The target is ADP-ribose 1''-phosphate phosphatase from Lodderomyces elongisporus.

Target sequence: MTVKYIRGDLFTHSAPTGKSIVLAHACNTGGSWGGGIAAVFARKYPKANRQYSEYCHKNSHLLGTSLLLKADDYDKSKAYIACLFTSDFNQSPEQIVKYTDQSLQELAKQLKSLPIETQNGNQVVNMPKINSGIFGVPWENTEAVLDKLDSLDFNVYVID

Starting minibinder sequence: NILSKERLRNLAAFFISDYKIGGNKEFLEKLFEILKRNLKVYYPDVDFESMTMEELIKYIKEEFGIDF

Computed backbone of the complex, before any changes:
């Protein structure tokens, strides 16, 4: 039981004093946060958006990797933004699920040395129902990946 | 890989938006090729390969209204 569902706004998540939080979302490899929840990230975090875009412009072979950025207001929020590279729009749902697994495994390694909030002895990643928006992957397929990861706990925020 | 109509509609909408704001040229070219390839599967009588990006966007808006 590594996945918890929270009704509410992902961007209201907070952690105890002295800990950082991780806000993750699925990203394309072209550097555009132009649709869905990614547009909200771009609006709230314009500096992080530019860093993501520059990273995509300078780097290839990003599918299955993760980019960890500090939120624009990190000094107050202690939020990290995790960009999970799961599709460039040319992948099947099955490939997207595979890249999601690879991206999260890399993220887990990136987080190990950081003071990230914990739940049940695991570091926590907060996210929407990733891949189920523009990329069009049924949530159940992504949820199966989350359930198999032993090194992380997940808070999945849902609006309804 | 052939996109479902729903996922193809999502790609078309994203492409039009990203083209308009002047997104990364290499990525736009990649999306353009993916779009043409998948549209041809569903609309085989249309010559998408002869179209520029602007022509394709105009065609999608006029003929389909982005609702495939």
């Amino acid at each position: 039981m590594t996945v918890k569902y929270i009704r509410g706004d992902l961007f209201t998540h907070s952690a105890p004093t002295g800990k950082s939080i991780v806000l993750a979302h699925a990203c394309n490899t072209g550097g555009s946060w132009g649709g869905g929840i990614a547009a909200v990230f771009a609006r709230k975090y314009p500096k992080a958006n530019r860093q993501y875009s520059e990273y995509c412009h300078k780097n290839s072979h990003l599918l299955g990797t993760s980019l960890l950025l500090k939120a624009d207001d990190y000094d107050k929020s202690k939020a990290y933004i995790a960009c999970l590279f799961t599709s460039d729009f040319n992948q099947s749902p099955e490939q997207i699920v595979k890249y999601t697994d690879q991206s999260l495994q890399e993220l887990a390694k990136q987080l190990k040395s950081l003071p990230i909030e914990t739940q049940n002895g695991n570091q926590v990643v907060n996210m929407p129902k990733i891949n189920s928006g523009i990329f069009g992957v049924p949530w159940e397929n992504t949820e199966a990946v989350l359930d198999k990861l032993d090194s992380l706990d997940f808070n999945v925020y849902v609006i309804d | 890989n052939i996109l479902s109509k729903e996922r193809l509609r999502n790609l078309a909408a994203f492409f039009i938006s990203d083209y308009k704001i002047g997104g990364n040229k290499e990525f736009l070219e990649k999306l353009f090729e993916i779009l043409k390839r998948n549209l041809k599967v569903y609309y085989p009588d249309v010559d998408f390969e002869s179209m520029t990006m602007e022509e394709l966007i105009k065609y999608i808006k006029e003929e389909f209204g982005i609702d495939f």

All structures and outcomes described here are computed rather than measured, so they are plausible predictions that remain unverified.

## Candidate 1: positions 1 and 10

Introduced into the binder, Asn1→Leu and Asn10→Val give a predicted affinity that is severely compromised. In the parent, here the starting design, Asn1 hydrogen-bonds to the backbone of target Asn90, and Asn10 to that of target Ile134. Neither hydrocarbon replacement can make such a bond, which may explain why the candidate cannot be placed reliably on the target. The parent is kept.

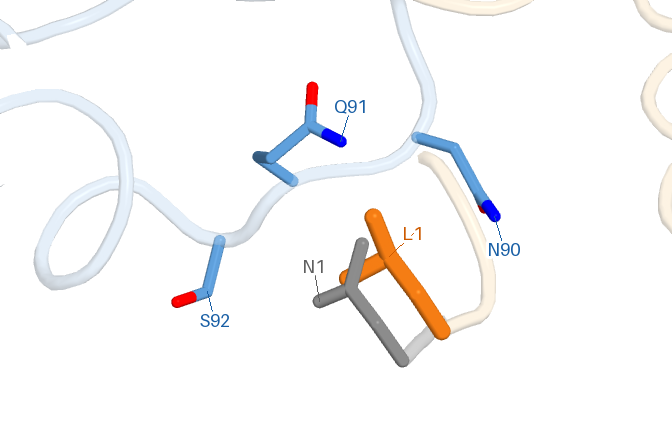
Binder Asn1→Leu, with the old side chain in gray, the new one in orange, and target Asn90, Gln91 and Ser92 in blue. These views use one predicted model apiece and draw its polar contacts as dashes; the discussion ignores those that don't recur across predictions.

## Candidate 2: positions 1, 24 and 66

If the binder undergoes Asn1→Gln, Asn24→Glu and Ile66→Leu, its modelled complex probably forms less readily. Gln1 lies against target Asn90, Gln91 and Ser92 but lacks asparagine's backbone hydrogen bond, perhaps because its amide reaches too far. Binder Glu24 likewise touches target His57 without the former bond, while position 66 has no stable contact either way. None of these mutations is retained.

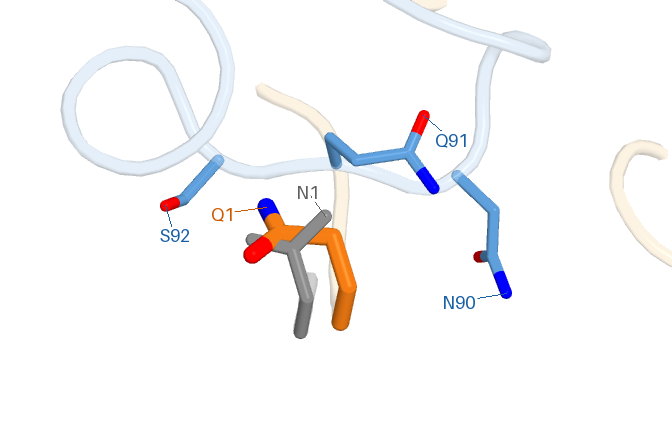
Binder Asn1→Gln beside target Asn90, Gln91 and Ser92.

## Candidate 3: positions 30 and 46

For the variant with Lys30→Tyr and Val46→Glu, the interface is predicted to bind better. Lys30, in the binder's second helix, forms a salt bridge with target Asp88. Tyrosine instead rests against Asp88 and hydrogen-bonds to it and to target Asn90, offering a broad ring as well as a polar tip. Binder loop position 46 stays out of the interface, so tyrosine is the likelier cause, though it is not tested alone. This candidate becomes the parent.

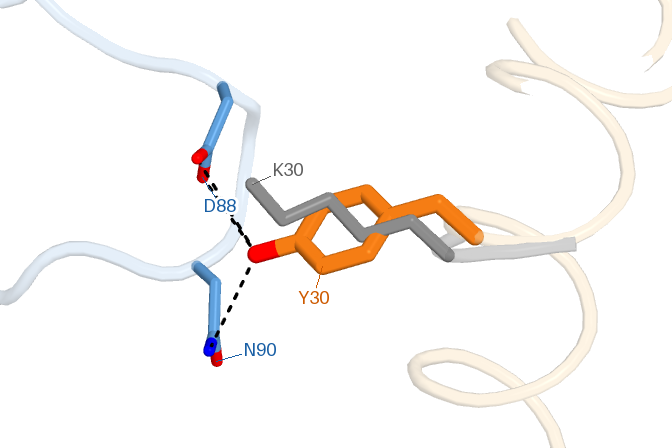
Binder Lys30→Tyr with target Asp88 and Asn90.

## Candidate 4: positions 14, 24 and 31

Together, Phe14→Val, Asn24→Ser and Leu31→Arg are predicted to be highly detrimental to binding relative to the parent, and no dependable bound arrangement emerges. The parent's Phe14 and Leu31 meet target Phe89 from the first and second helices, whereas its Asn24 only grazes the target. Shrinking one hydrophobic side chain and giving the other a charge plausibly dismantles this cluster. The parent stays.

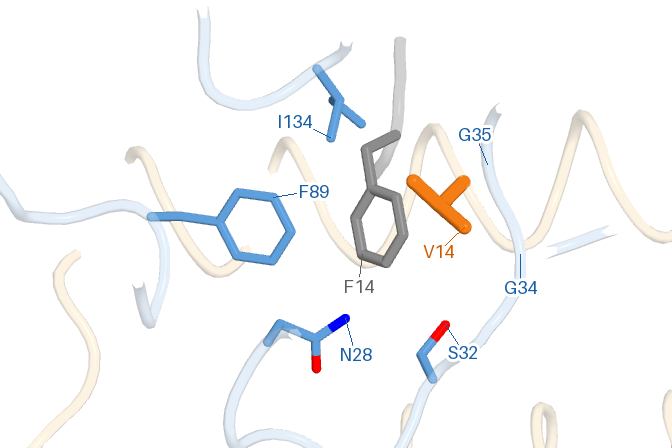
Binder Phe14→Val among target residues including Ser32, Gly34 and Phe89.

## Candidate 5: positions 25 and 37

Introducing Lys25→Thr and Arg37→Lys leaves the predicted affinity essentially conserved. Binder loop position 25 has no lasting target contact before or after. Target Asn90 loses its hydrogen bonds from binder Arg37 and Tyr30, which suggests that these add little, as is common for polar contacts that compete with water. The parent is unchanged.

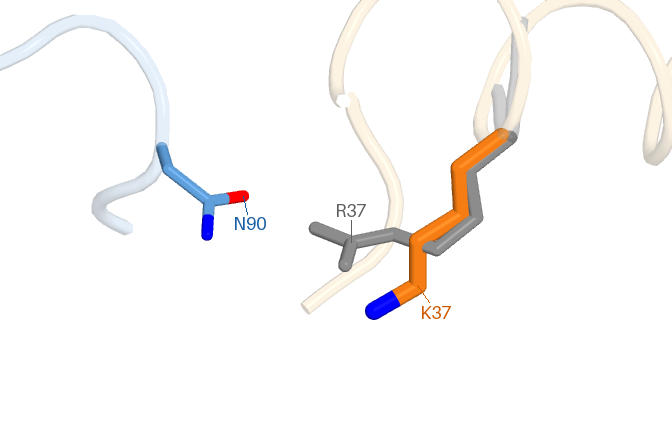
Binder Arg37→Lys near target Asn90.

## Candidate 6: positions 22 and 24

With Gly22→Lys and Asn24→Pro, the complex is expected to form more readily. Lys22, at the end of the binder's first helix, has no steady partner here, and Pro24 in the following loop only brushes the target. Elsewhere, binder Phe14 gains contact with target Gly35, and binder Ser17 bonds to the backbone of target Gly34. Replacing flexible glycine and adding rigid proline may steady this part of the fold. Both mutations pass into the new parent.

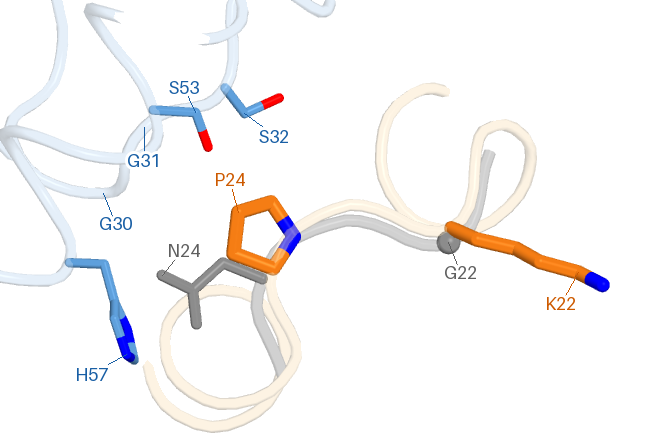
Binder Asn24→Pro and Gly22→Lys with target Gly30, Gly31, Ser32, Ser53 and His57.

## Candidate 7: positions 16 and 32

For the variant with Ile16→Val and Phe32→His, the modelled interface binds worse. Neither binder position engages the target before or after, so the contacts do not explain the result. Smaller or more polar side chains might weaken the packing of the binder's own helices. Both mutations are dropped.

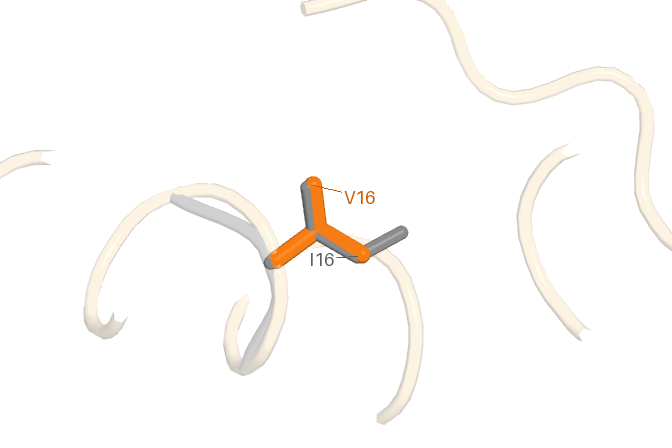
Binder Ile16→Val, with no target residue near enough to draw.

## Candidate 8: positions 7 and 10

Relative to the parent, Arg7→Gln with Asn10→Val is predicted to be detrimental to binding. From the binder's first helix, Arg7 hydrogen-bonds to the backbones of target Gln91 and Phe135, and the shorter glutamine keeps only the Gln91 bond. Binder Val10 touches target Phe135 and Gly136 but gives up asparagine's bond to the Ile134 backbone. New packing, here and elsewhere, apparently cannot make up for the lost hydrogen bonds. The parent is kept.

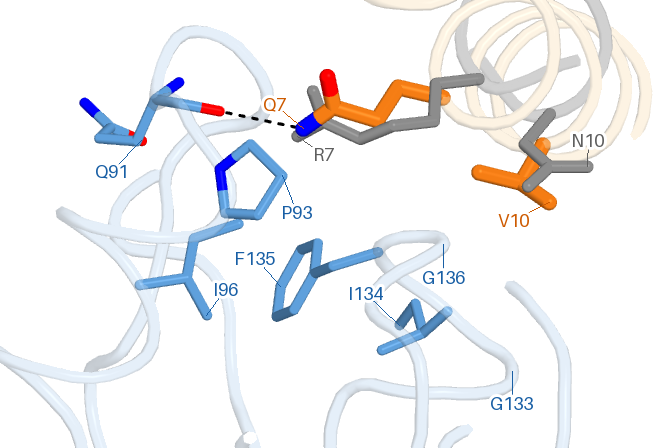
Binder Arg7→Gln and Asn10→Val near target Gln91, Pro93, Ile134, Phe135 and Gly136.

## Candidate 9: positions 27, 37 and 63

Placed in the binder, Phe27→Trp, Arg37→Lys and Glu63→Lys give a computed affinity that is slightly compromised. Trp27 keeps phenylalanine's contacts with target Asn28, Gly30 and Phe89, and exchanges Ser32 for Asp88. Binder Lys37 still bonds to target Asn90, and position 63 remains outside the interface. Binder Phe14 and Ser17 lose their respective contacts with target Gly35 and Gly34, so the larger ring may shift the fit a little. The parent stands.

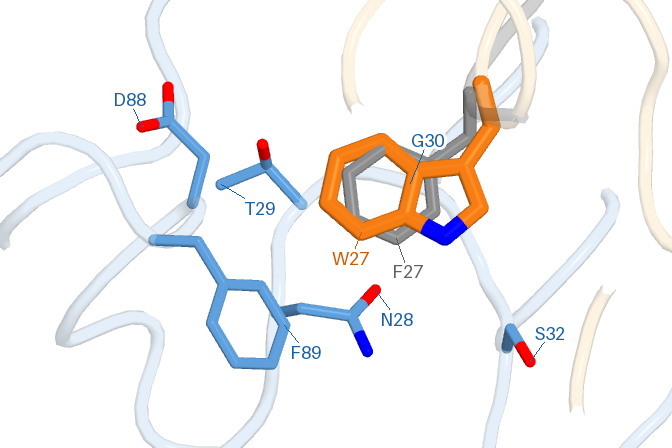
Binder Phe27→Trp with target Asn28, Gly30, Ser32, Asp88 and Phe89.

## Candidate 10: positions 14 and 34

If the binder undergoes Phe14→Trp and Ile34→Thr, its complex is predicted to form far less readily. Trp14 reaches more of the target, adding Trp33, Ile134 and a hydrogen bond to Ser32. However, Thr34 scarcely reaches target Asn90, against which isoleucine rests, and binder Arg7 loses touch with target Gly136. Either the extra bulk or the lost packing could be responsible, and additional contacts need not mean a better fit. Neither mutation is kept.

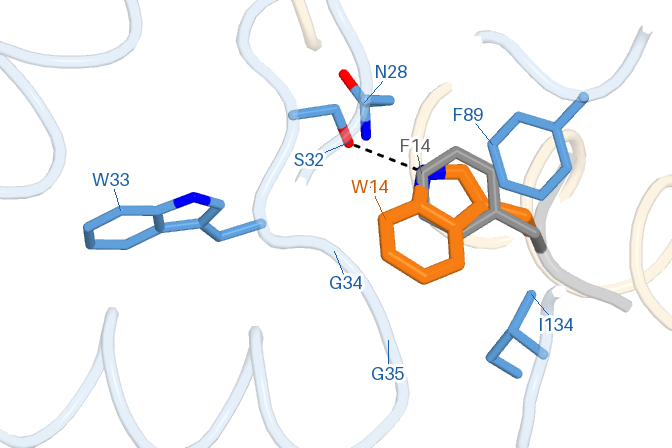
Binder Phe14→Trp amid target Ser32, Trp33, Gly34, Gly35, Phe89 and Ile134.

## Candidate 11: positions 25, 37 and 60

For the variant with Lys25→Thr, Arg37→Lys and Ile60→Leu, the interface is computed to bind slightly better. The contacts offer no explanation: none of the new side chains holds onto the target, and the bonds from binder Arg37 and Ser17 disappear. Since the first two mutations appear neutral in candidate 5, Leu60 may help within the binder's third helix, although the parent differs between these comparisons. All three enter the new parent.

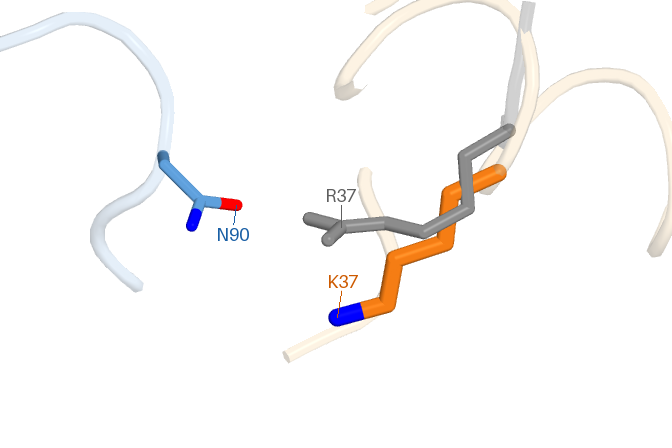
Binder Arg37→Lys alongside target Asn90.

## Candidate 12: positions 11 and 30

Leu11→Phe with Tyr30→Lys is expected to be strongly detrimental to binding. Binder Leu11 contacts target Phe89, and phenylalanine extends to Ile134 and Phe135 as well. Meanwhile binder Asn1 loses its hold on target Asn90 and Ser92, as though the larger ring displaces the start of the chain. Lys30 gives up tyrosine's contacts with target Asp88 without recovering the original salt bridge. Both mutations may contribute, and the parent stays.

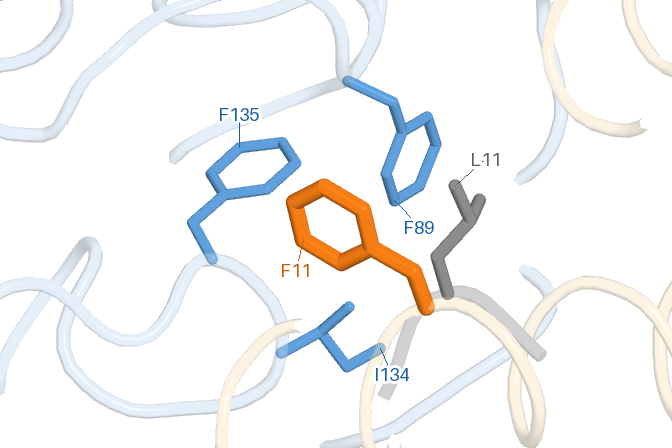
Binder Leu11→Phe with target Phe89, Ile134 and Phe135.

## Candidate 13: positions 14 and 30

Introduced together, Phe14→Arg and Tyr30→Lys greatly compromise the predicted affinity, leaving the binder's position on the target uncertain. The parent's Phe14 lies against target Ser32, Gly34 and Phe89, and its Tyr30 against Asp88. Burying a charged arginine beside target Phe89 is probably costly, but losing tyrosine may matter too. The parent is retained.

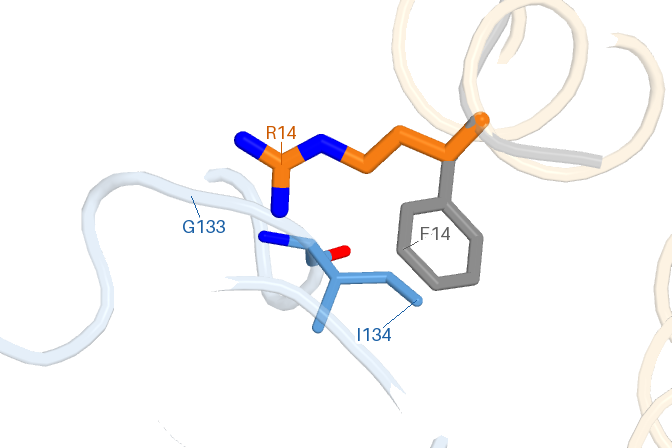
Binder Phe14→Arg near target Gly133 and Ile134, with the old binder overlaid on the new pose.

## Candidate 14: positions 1 and 18

After Asn1→Leu and Asp18→Ser, the modelled complex forms less readily. Leu1 remains against target Asn90, Gln91 and Ser92, but its side chain cannot bond to their backbone. In the binder's first helix, Asp18 hydrogen-bonds to target Ser32, which the shorter serine hardly reaches. Losing polar attachments near both ends of this helix plausibly loosens it from the target. The mutations are discarded.

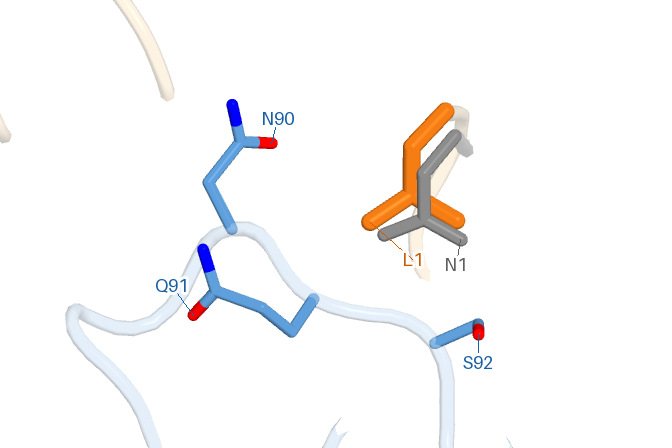
Binder Asn1→Leu next to target Asn90, Gln91 and Ser92.

## Candidate 15: positions 7 and 18

For the variant with Arg7→Leu and Asp18→Thr, the interface is predicted to bind far worse. Leu7 merely skims target Ile134, Phe135 and Gly136, with none of arginine's backbone bonds, and Thr18 no longer bonds to target Ser32. Binder Asn1 and Asn10 also lose their hydrogen bonds to the target, suggesting that these polar contacts support one another. The parent remains.

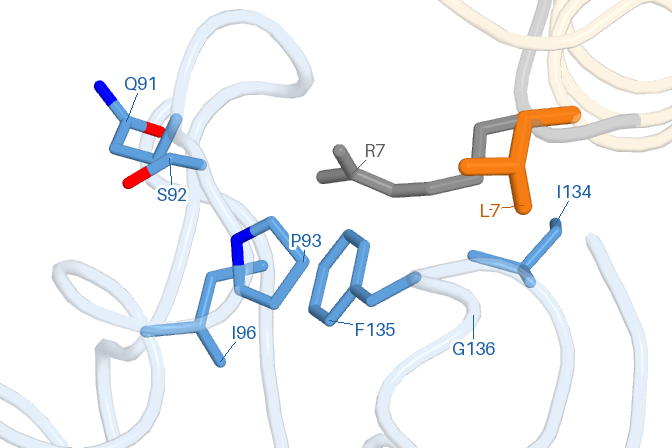
Binder Arg7→Leu with target Gln91, Pro93, Ile134, Phe135 and Gly136.

## Candidate 16: positions 7 and 14

Compared with the parent, Arg7→Asn with Phe14→Gln is computed to be very detrimental to binding, and yields no trustworthy complex. Asparagine is probably too short to span target Gln91 and Phe135, while glutamine offers target Phe89 no aromatic surface. Their separate effects cannot be distinguished, and neither is carried forward.

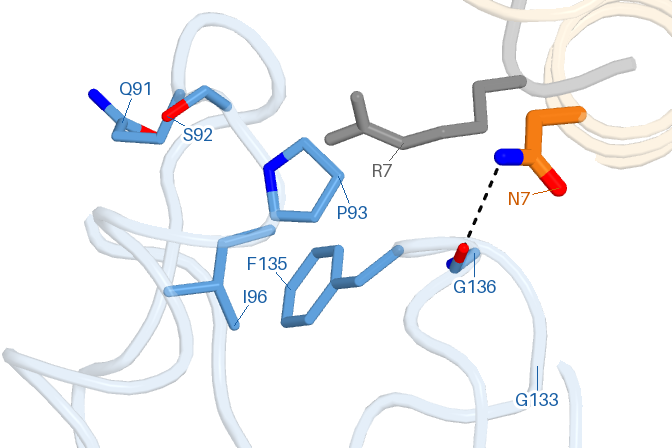
Binder Arg7→Asn near target Gln91, Pro93, Phe135 and Gly136.

## Candidate 17: positions 27 and 31

Built into the binder, Phe27→Arg and Leu31→Tyr give an expected affinity that is sharply reduced, with no well-defined docking. In the parent, both second-helix residues contact target Phe89, and Phe27 also meets target Asn28 and Gly30. A charge and a bulkier, hydroxyl-bearing ring presumably suit this hydrophobic cluster poorly. The parent is kept.

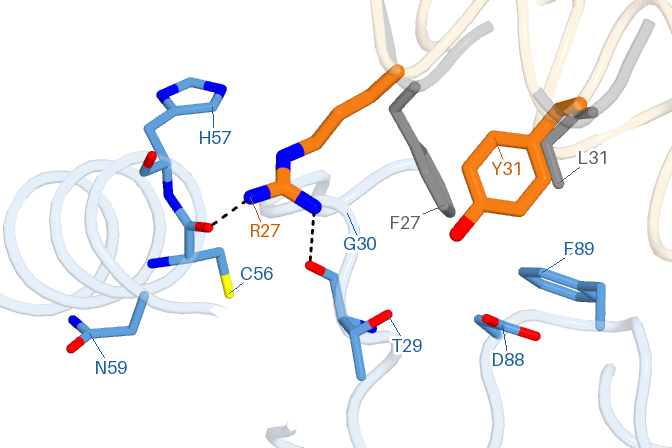
Binder Phe27→Arg and Leu31→Tyr with target residues including Gly30, His57, Asp88 and Phe89.

## Candidate 18: positions 7, 10 and 24

If the binder undergoes Arg7→Gln, Asn10→Gln and Pro24→Leu, its complex is predicted to form much less readily. Gln7 again bonds to the backbone of target Gln91 but not Phe135. Gln10 touches target Ile134 without asparagine's hydrogen bond, suggesting that the amide's reach matters. Binder position 24 has no persistent contact either way, though removing proline may relax its loop. The parent stands.

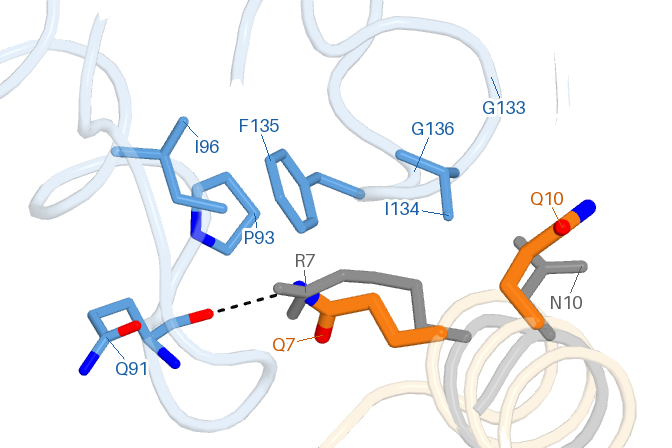
Binder Arg7→Gln and Asn10→Gln beside target Gln91, Pro93, Ile134 and Phe135.

## The resulting design

Candidate 11 is the best overall, with a confidently modelled interface and far better predicted binding than the starting design. It carries Gly22→Lys, Asn24→Pro, Lys25→Thr, Lys30→Tyr, Arg37→Lys, Val46→Glu and Ile60→Leu.

Final sequence: NILSKERLRNLAAFFISDYKIKGPTEFLEYLFEILKKNLKVYYPDEDFESMTMEELIKYLKEEFGIDF

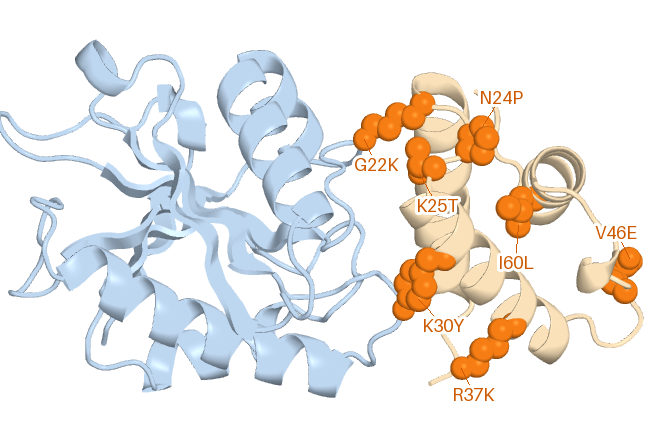
The whole final complex, with the target in pale blue, the binder in pale orange, and side chains that differ from the start as orange spheres.

## What this target wants

The predictions favor a hydrophobic cluster around target Phe89, supplied by binder Leu11, Phe14, Phe27 and Leu31, with Ile34 against target Asn90. They also favor hydrogen-bonding side chains of the proper length for the target's backbone: binder Asn1 for Asn90, Arg7 for Gln91 and Phe135, and Asn10 for Ile134.

Around these, the preferred design places binder Tyr30 against target Asp88, and its Asp18 and Lys22 hydrogen-bond to target Ser32. Binder Pro24, Ile16 and Phe32 may help indirectly by supporting the fold, while the bond from position 37 appears dispensable.

Because the mutations come in groups, these assignments are inferences. With that caution, the predictions argue against adding charge to the hydrophobic cluster, shrinking or enlarging its side chains, returning binder position 30 to lysine, or trading the backbone-directed bonds of binder positions 1, 7 and 10 for extra packing.